# Replacements in a minibinder designed against Weissella nicotinamidase

The target is a nicotinamidase from Weissella, possibly one domain of the enzyme: MPKKMLILIDFQNDFIDGSLGTPEAQQIIPAVLKKLSEYSKDERIATMDTHGENYLSTQEGKYLPVIHTQYKSHGWEIYPAAQVGFKYIIEKSTFGSIELAQLLLNEKVEEVELIGLDSDICVISNAILIKNIAPEIKVMVSAHATAGTTPQKHENVLEVLKTLQVDIID

The starting design is a 74-residue minibinder: GPTPEEEAEDKRRFNRALALFARLLQDPGGPNAAEEEREFFRLLRALADNPRYAEAVREMYDIYEETVPAKRAQ

This is the structural model for those sequences.
């Protein structure tokens, strides 16, 4: 059986029902919980968007002047029902994580399934990084366990992901 | 419409339902699973007529019925 990992991307209170919460993020909660239950703790990785007090002075903060996922805040925590145990938790202050892609390569992971938020920002950013850093990994995105910043952007990014040879499942 | 107290109570019910859902999906044969299952469905019934949660309640019910009996048979 191929070594397969589930990656829960930025499934944190601020992106679900906090400062950047959306109905679309809330709608995927049952599907996310189902996916988490299909993998063991040793097959699960989470990423956490993590910002400090200087957020508003960063490039990201200038484009999106909404403080969110401040380290150790309630908004930064993984959504409570999704706190099911992970082999690795990777903090990042960028849309994608080079550390995540490097970890997958170093662990000789063969397949990854990406779920979480947001499909049109952090999900596609990590898919692109994985495709470039570890090109032999099969990348899958669950359509129903991801959500974008709008429904239209979600549908658009799924088509872009297919062009990048990412399998869209569910 | 609903009062702030009613909305707060339904939010607590929903959060509790999600927590039980996650636990039952992870460990459907655990020592508290029968009790947790009864409470889970009681919470879903209490939320079923609230338009804010109706879609999520339906989805949790469908996922549970597709998943948990099969996992218990393992």
């Amino acid at each position: 059986m191929p070594k397969k990992m589930l990656i829960l991307i930025d499934f944190q209170n601020d992106f679900i029902d906090g400062s950047l919460g959306t109905p679309e993020a809330q709608q995927i909660i049952p599907a996310v919980l189902k996916k988490l239950s299909e993998y063991s703790k040793d097959e699960r990785i989470a990423t956490m968007d993590t910002h400090g007090e200087n957020y508003l002075s960063t490039q990201e903060g200038k484009y999106l002047p909404v403080i969110h996922t401040q380290y150790k805040s309630h908004g930064w925590e993984i959504y409570p029902a999704a706190q099911v145990g992970f082999k690795y938790i990777i903090e990042k202050s960028t849309f994608g994580s080079i550390e995540l892609a490097q970890l997958l390569l170093n662990e000789k992971v063969e397949e990854v399934e990406l779920i979480g938020l947001d499909s049109d920002i952090c999900v596609i950013s990590n898919a692109i990084l994985i495709k470039n850093i570890a090109p032999e990994i099969k990348v899958m995105v669950s359509a129903h366990a991801t959500a974008g910043t709008t429904p239209q952007k979600h549908e658009n990014v799924l088509e872009v992901l297919k062009t990048l040879q990412v399998d869209i499942i569910d | 419409g609903p009062t702030p107290e009613e909305e707060a109570e339904d939010k607590r019910r929903f959060n509790r339902a999600l927590a039980l859902f996650a636990r039952l999906l992870q460990d459907p044969g655990g020592p508290n699973a029968a009790e947790e299952e009864r409470e889970f469905f009681r919470l879903l019934r209490a939320l079923a007529d609230n338009p804010r949660y109706a879609e999520a309640v339906r989805e949790m019910y469908d996922i549970y019925e597709e998943t948990v009996p099969a996992k218990r048979a393992q």

The site centers on a target helix carrying Ile29, Pro30, Leu33, Lys34 and Ser37, with Tyr79, Ala81 and Val84 alongside. From the binder's first helix, Leu18, Phe21, Ala22, Leu25 and Gln26 lie across this largely nonpolar surface. From its third helix, Glu59, Met60 and Ile63 gather around target Pro30, and Lys71 hydrogen-bonds to the backbone of target Ser37.

All structures here, and all verdicts on whether binding gains, loses or holds steady, come from computation rather than measurement. Each mutant is compared with the template, the best design up to that point. Replacements are always in the binder.

## Phe21 to Val and Ala22 to Trp

Predicted affinity decreases sharply, and the mutant cannot be placed reliably on the target. In the template, binder Phe21 covers target Pro30 and Leu33, while binder Ala22 fits against target Leu33 and Ala81. Valine probably leaves a gap and tryptophan may overfill a tight space, though either could account for the loss.

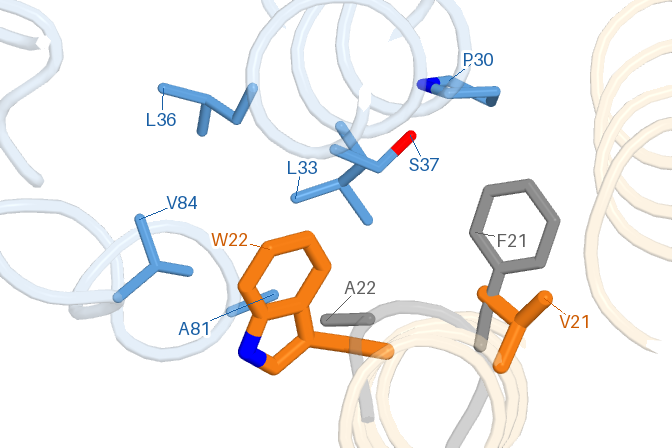
Ala22 to Trp and Phe21 to Val near target Pro30, Leu33 and Ala81, with old side chains gray, new ones orange and target residues blue. These views use one predicted model apiece and draw its polar contacts as dashes; the text counts only contacts that most of the models share.

## Phe21 to Tyr and Met60 to Leu

This mutant ranks far lower, again without a trustworthy binding mode. Both original side chains rest on target Pro30. Tyrosine brings a hydroxyl to a nonpolar patch, and branched leucine may not follow the path of a flexible methionine, but their effects cannot be separated here.

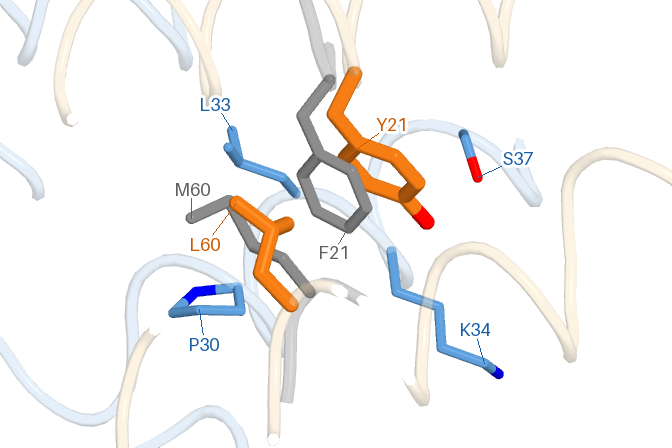
Phe21 to Tyr and Met60 to Leu near target Pro30 and Leu33, with the mutant superimposed on the earlier design's pose.

## Ala19 to Leu and Gly30 to Ala

Predicted affinity increases, and this mutant becomes the template. Binder Ala19 only grazes target Ala81, whereas leucine reaches far enough to settle against it, plausibly burying more nonpolar surface. Binder position 30 lies in a loop and makes no lasting target contact as either residue. Alanine might help by stiffening that loop, so the credit may be shared.

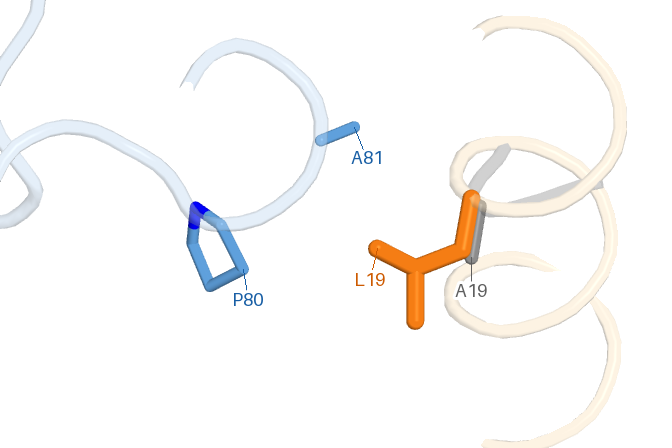
Ala19 to Leu beside target Pro80 and Ala81.

## Asp49 to Lys and Thr67 to Val

The mutant ranks higher, and both replacements carry forward. Binder Thr67 scarcely meets target Lys34, but valine, with a methyl in place of the hydroxyl, lies against it. Binder Glu66 also gains a salt bridge to that lysine. A lysine offers both a hydrocarbon stem and a charged tip, and the binder now seems to use both. Binder position 49, in the second helix, stays clear of the target, although its charge reversal could contribute indirectly.

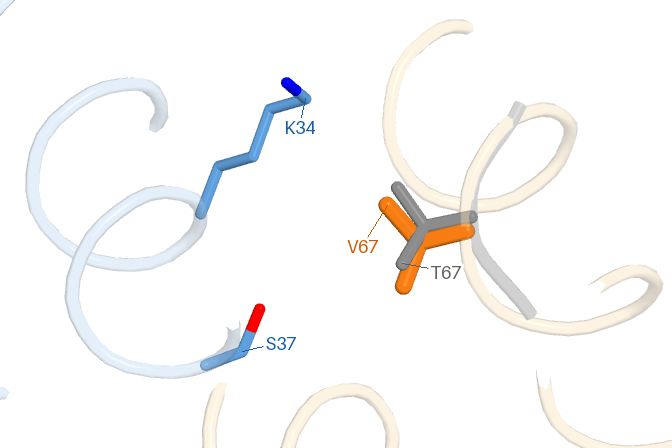
Thr67 to Val beside target Lys34 and Ser37.

## Asn15 to Asp and Gln26 to Met

Predicted affinity is essentially unchanged, so the template stays. In the template, binder Gln26 hydrogen-bonds to target Arg44 and the backbone of target Leu36, and leans on target Val84. Methionine gives these up for contact with target Ser37, while binder Leu18 picks up target Leu33. At binder position 15, a glancing contact with target Tyr79 becomes a hydrogen bond, but the new carboxylate sits near the like charge of target Asp17. Gains and losses may simply cancel.

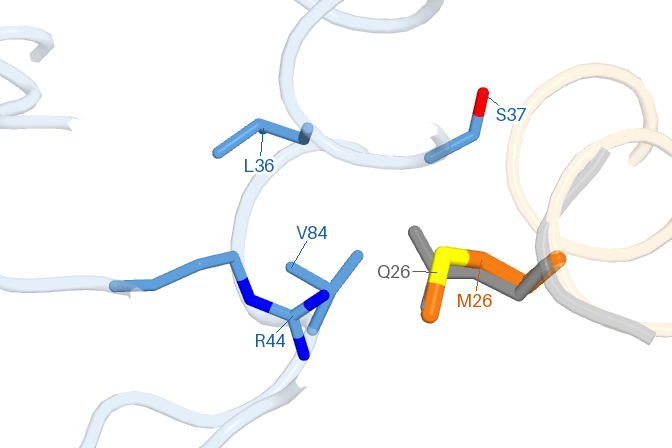
Gln26 to Met among target Leu36, Ser37, Arg44 and Val84.

## Gln26 to Met and Val67 to Thr

Here predicted affinity decreases. Binder Met26 trades the glutamine's hydrogen bonds for packing against target Ser37, Arg44 and Val84. Binder Thr67 loses hold of target Lys34, and the salt bridge from binder Glu66 goes too. Target Leu33 gains binder Leu18 but loses binder Leu25. Since Met26 is tolerated in the preceding mutant, the return to threonine is the likelier cause.

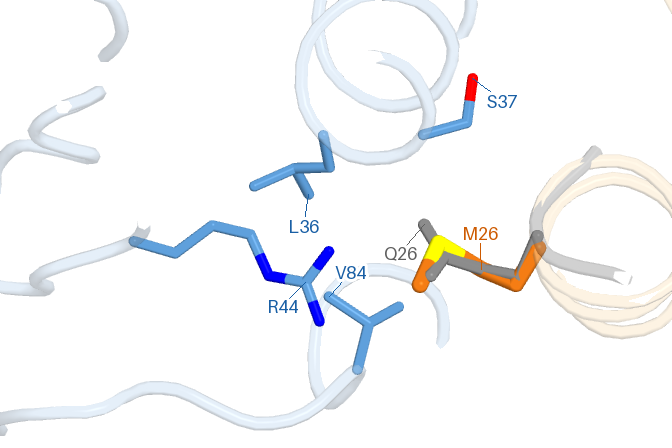
Gln26 to Met with target Leu36, Ser37, Arg44 and Val84 around it.

## Ala22 to Arg, Leu25 to Tyr and Val67 to Ser

The ranking falls steeply, and no dependable pose emerges. Binder Ala22 and Leu25 both sit against target Leu33 in the template, where a long charged side chain and a bulky phenol are probably hard to accommodate. Serine also removes the methyl groups that binder Val67 offers target Lys34. Any of these could matter.

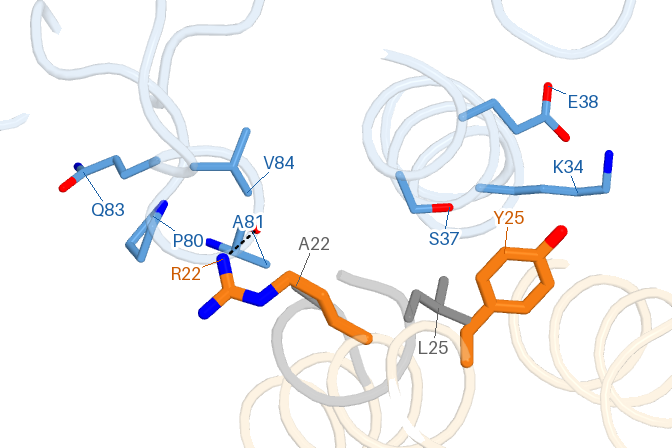
Ala22 to Arg and Leu25 to Tyr near target Lys34, Ser37, Ala81 and Val84.

## Phe21 to Glu, Ala22 to Val and Ile63 to Val

A large decrease in predicted affinity follows, with the docking left uncertain. Glutamate puts a charge where the binder's phenyl ring meets target Pro30 and Leu33, which is likely costly. Valine adds bulk at binder position 22 and shortens the side chain at position 63, where isoleucine spans target Pro30 and Lys34. The individual costs remain unknown.

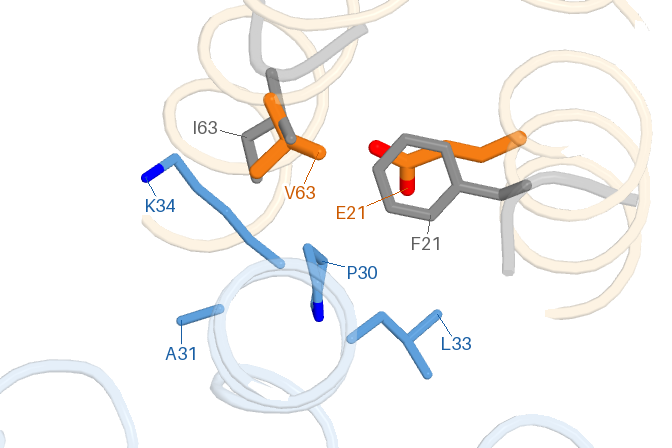
Ile63 to Val and Phe21 to Glu facing target Pro30, Ala31, Leu33 and Lys34.

## Phe21 to Trp and Leu25 to Ala

This pair ranks much lower and yields no convincing complex. The original residues sit one helical turn apart and share target Leu33. Enlarging one while trimming the other evidently does not compensate, suggesting that shape matters here as well as hydrophobicity.

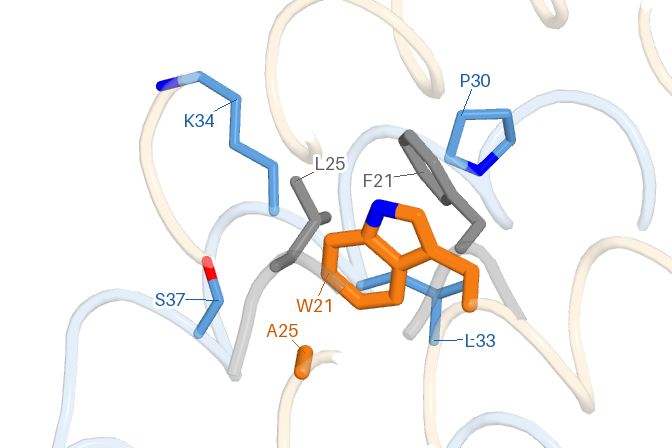
Phe21 to Trp and Leu25 to Ala near target Pro30, Leu33 and Ser37.

## Glu66 to Ser and Lys71 to Gln

Predicted affinity decreases greatly. Neither new side chain keeps a hold on the target, so the salt bridge to target Lys34 and the hydrogen bond to the target Ser37 backbone both disappear. Binder Gln26 also loses its hydrogen bonds, and binder Leu25 leaves target Leu33, although binder Asn15 gains a hydrogen bond to target Tyr79. These wider changes suggest that the charged pair helps position the whole binder.

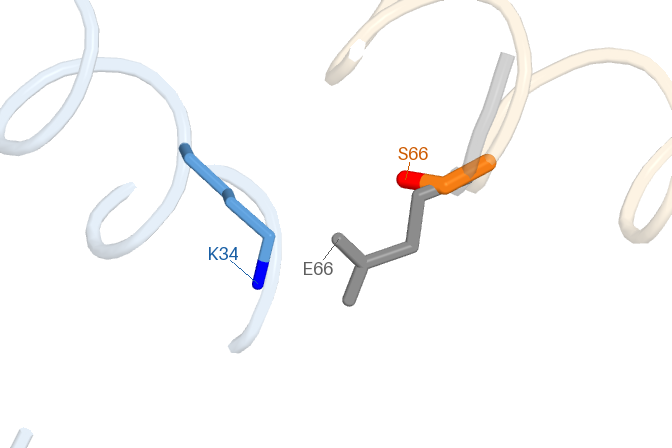
Glu66 to Ser beside target Lys34.

## Asn15 to Gly, Leu19 to Ala and Gln26 to His

The mutant ranks lower than the template. Binder Leu19 rests on target Pro80 and Ala81, whereas alanine only brushes the latter. Binder His26 contacts target Ser37 and Val84 without the glutamine's hydrogen bonds. Glycine drops the faint contact with target Tyr79 and may loosen the binder's helix. New contacts, from binder Leu18 to target Leu33 and binder Leu25 to target Ser37, apparently do not make up the difference.

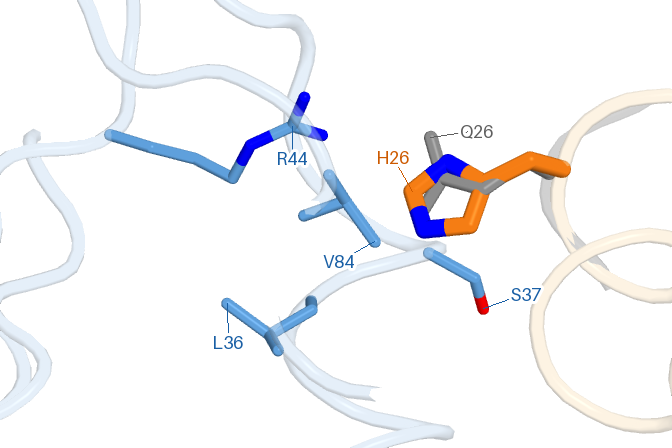
Gln26 to His among target Leu36, Ser37, Arg44 and Val84.

## Pro2 to Arg and Phe14 to Asn

The ranking holds about level, and neither replacement is kept. Neither binder position engages the target steadily before or after, which fits the outcome. Binder Leu18 does lose contact with target Tyr79, with no evident net penalty.

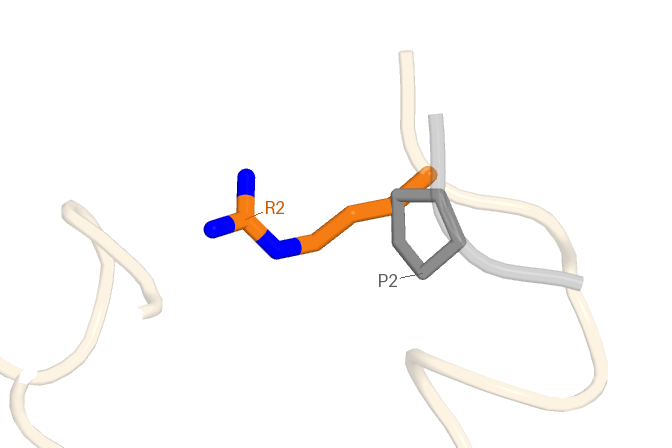
Pro2 to Arg, with no target residue close enough to be drawn.

## Asn15 to Asp, Gln26 to Met and Ala56 to Phe

Predicted affinity increases, and all three replacements enter the template. Binder Ala56 has no steady partner on the target, but phenylalanine extends from the third helix to the target's Gln26, Gln27 and Pro30. Binder Met26 replaces hydrogen bonding with packing against target Leu36, Ser37 and Val84, while binder Asp15, like the asparagine, only skims target Tyr79. Those two replacements alone make no clear difference to the same template, so the gain points to Phe56, probably because its ring covers additional surface.

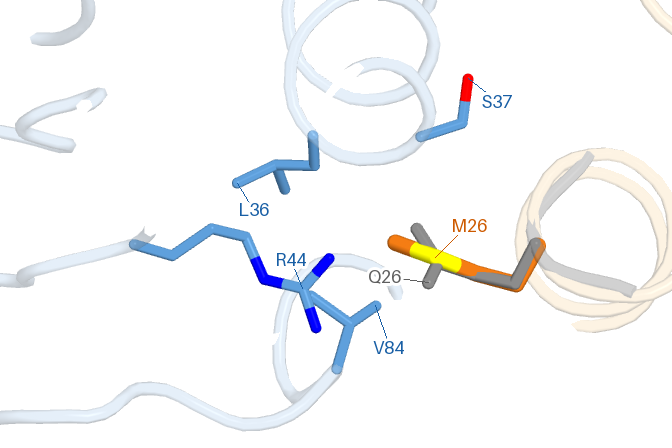
Gln26 to Met shown against target Leu36, Ser37, Arg44 and Val84.

## Phe21 to Tyr and Lys71 to Ser

This mutant ranks lower. Binder Tyr21 keeps the phenylalanine's contacts with target Pro30 and Leu33, so the hydroxyl can fit, while the short Ser71 loses the hydrogen bond to the target Ser37 backbone. The binder seems to shift: its Lys11 and Phe14 meet target Asp17 and Ile29 respectively, and its Asp15 approaches the like-charged Asp17. Meanwhile, binder Leu19 leaves target Pro80 and Ala81, and binder Phe56 leaves target Gln26. Either replacement could drive this.

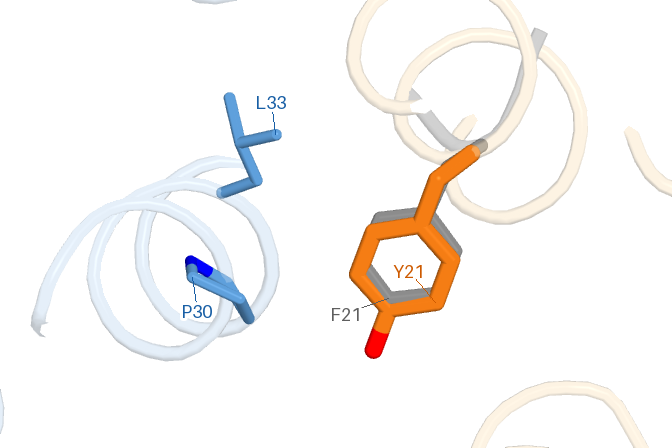
Phe21 to Tyr beside target Pro30 and Leu33.

## Leu25 to Ile and Glu66 to Arg

Predicted affinity decreases, and the template is retained. Binder Ile25 keeps contact with target Leu33 and adds target Ser37. Binder Arg66, however, cannot form the glutamate's salt bridge and only grazes target Lys34, while binder Leu19 loses target Pro80 and Ala81. The charge reversal is a plausible cause, though isoleucine is not tested alone.

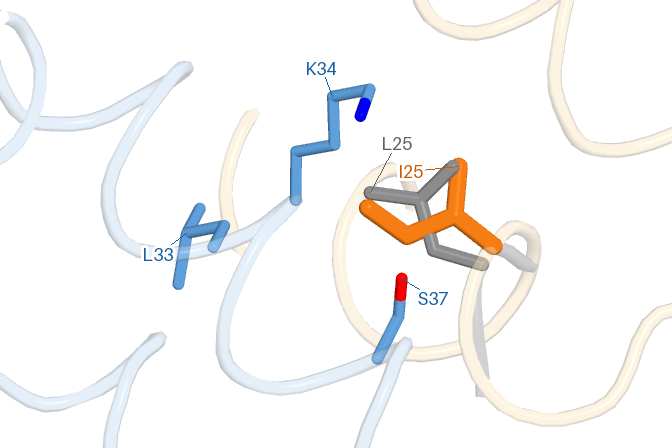
Leu25 to Ile near target Leu33, Lys34 and Ser37.

## The final design

The best design overall is the template that introduces Phe56: GPTPEEEAEDKRRFDRALLLFARLLMDPGAPNAAEEEREFFRLLRALAKNPRYAEFVREMYDIYEEVVPAKRAQ

It carries Asn15 to Asp, Ala19 to Leu, Gln26 to Met, Gly30 to Ala, Asp49 to Lys, Ala56 to Phe and Thr67 to Val. It ranks far higher than the start, and its interface is modelled with confidence.

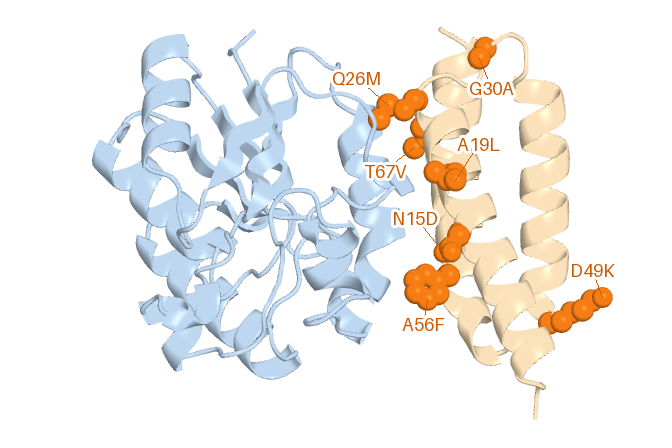
The final complex, with the target pale blue, the binder pale orange and side chains that differ from the start as orange spheres.

## What this target wants from a binder

The predictions favor a closely fitted nonpolar core over target Pro30 and Leu33, built from binder Phe21, a small Ala22, an aliphatic Leu25, Met60 and Ile63. Every mutant altering this core ranks lower, though always with more than one replacement. Around it, binder Leu18 covers target Ile29 and Tyr79, and binder Glu59 flanks target Pro30.

At the edges, the models favor hydrophobic side chains that reach the target: leucine at binder position 19 for target Pro80 and Ala81, phenylalanine at 56 for target Gln26, Gln27 and Pro30, and valine at 67 for target Lys34. Binder position 26 appears to accept glutamine or methionine. The favored polar anchors are an acid at 66 for target Lys34 and a long hydrogen-bond donor, lysine, at 71 for the target Ser37 backbone.

The predictions argue against extra bulk at binder position 22, charge or large size changes at 21 and 25, shortening 19 or 71, a polar side chain at 67, and a positive charge facing target Lys34.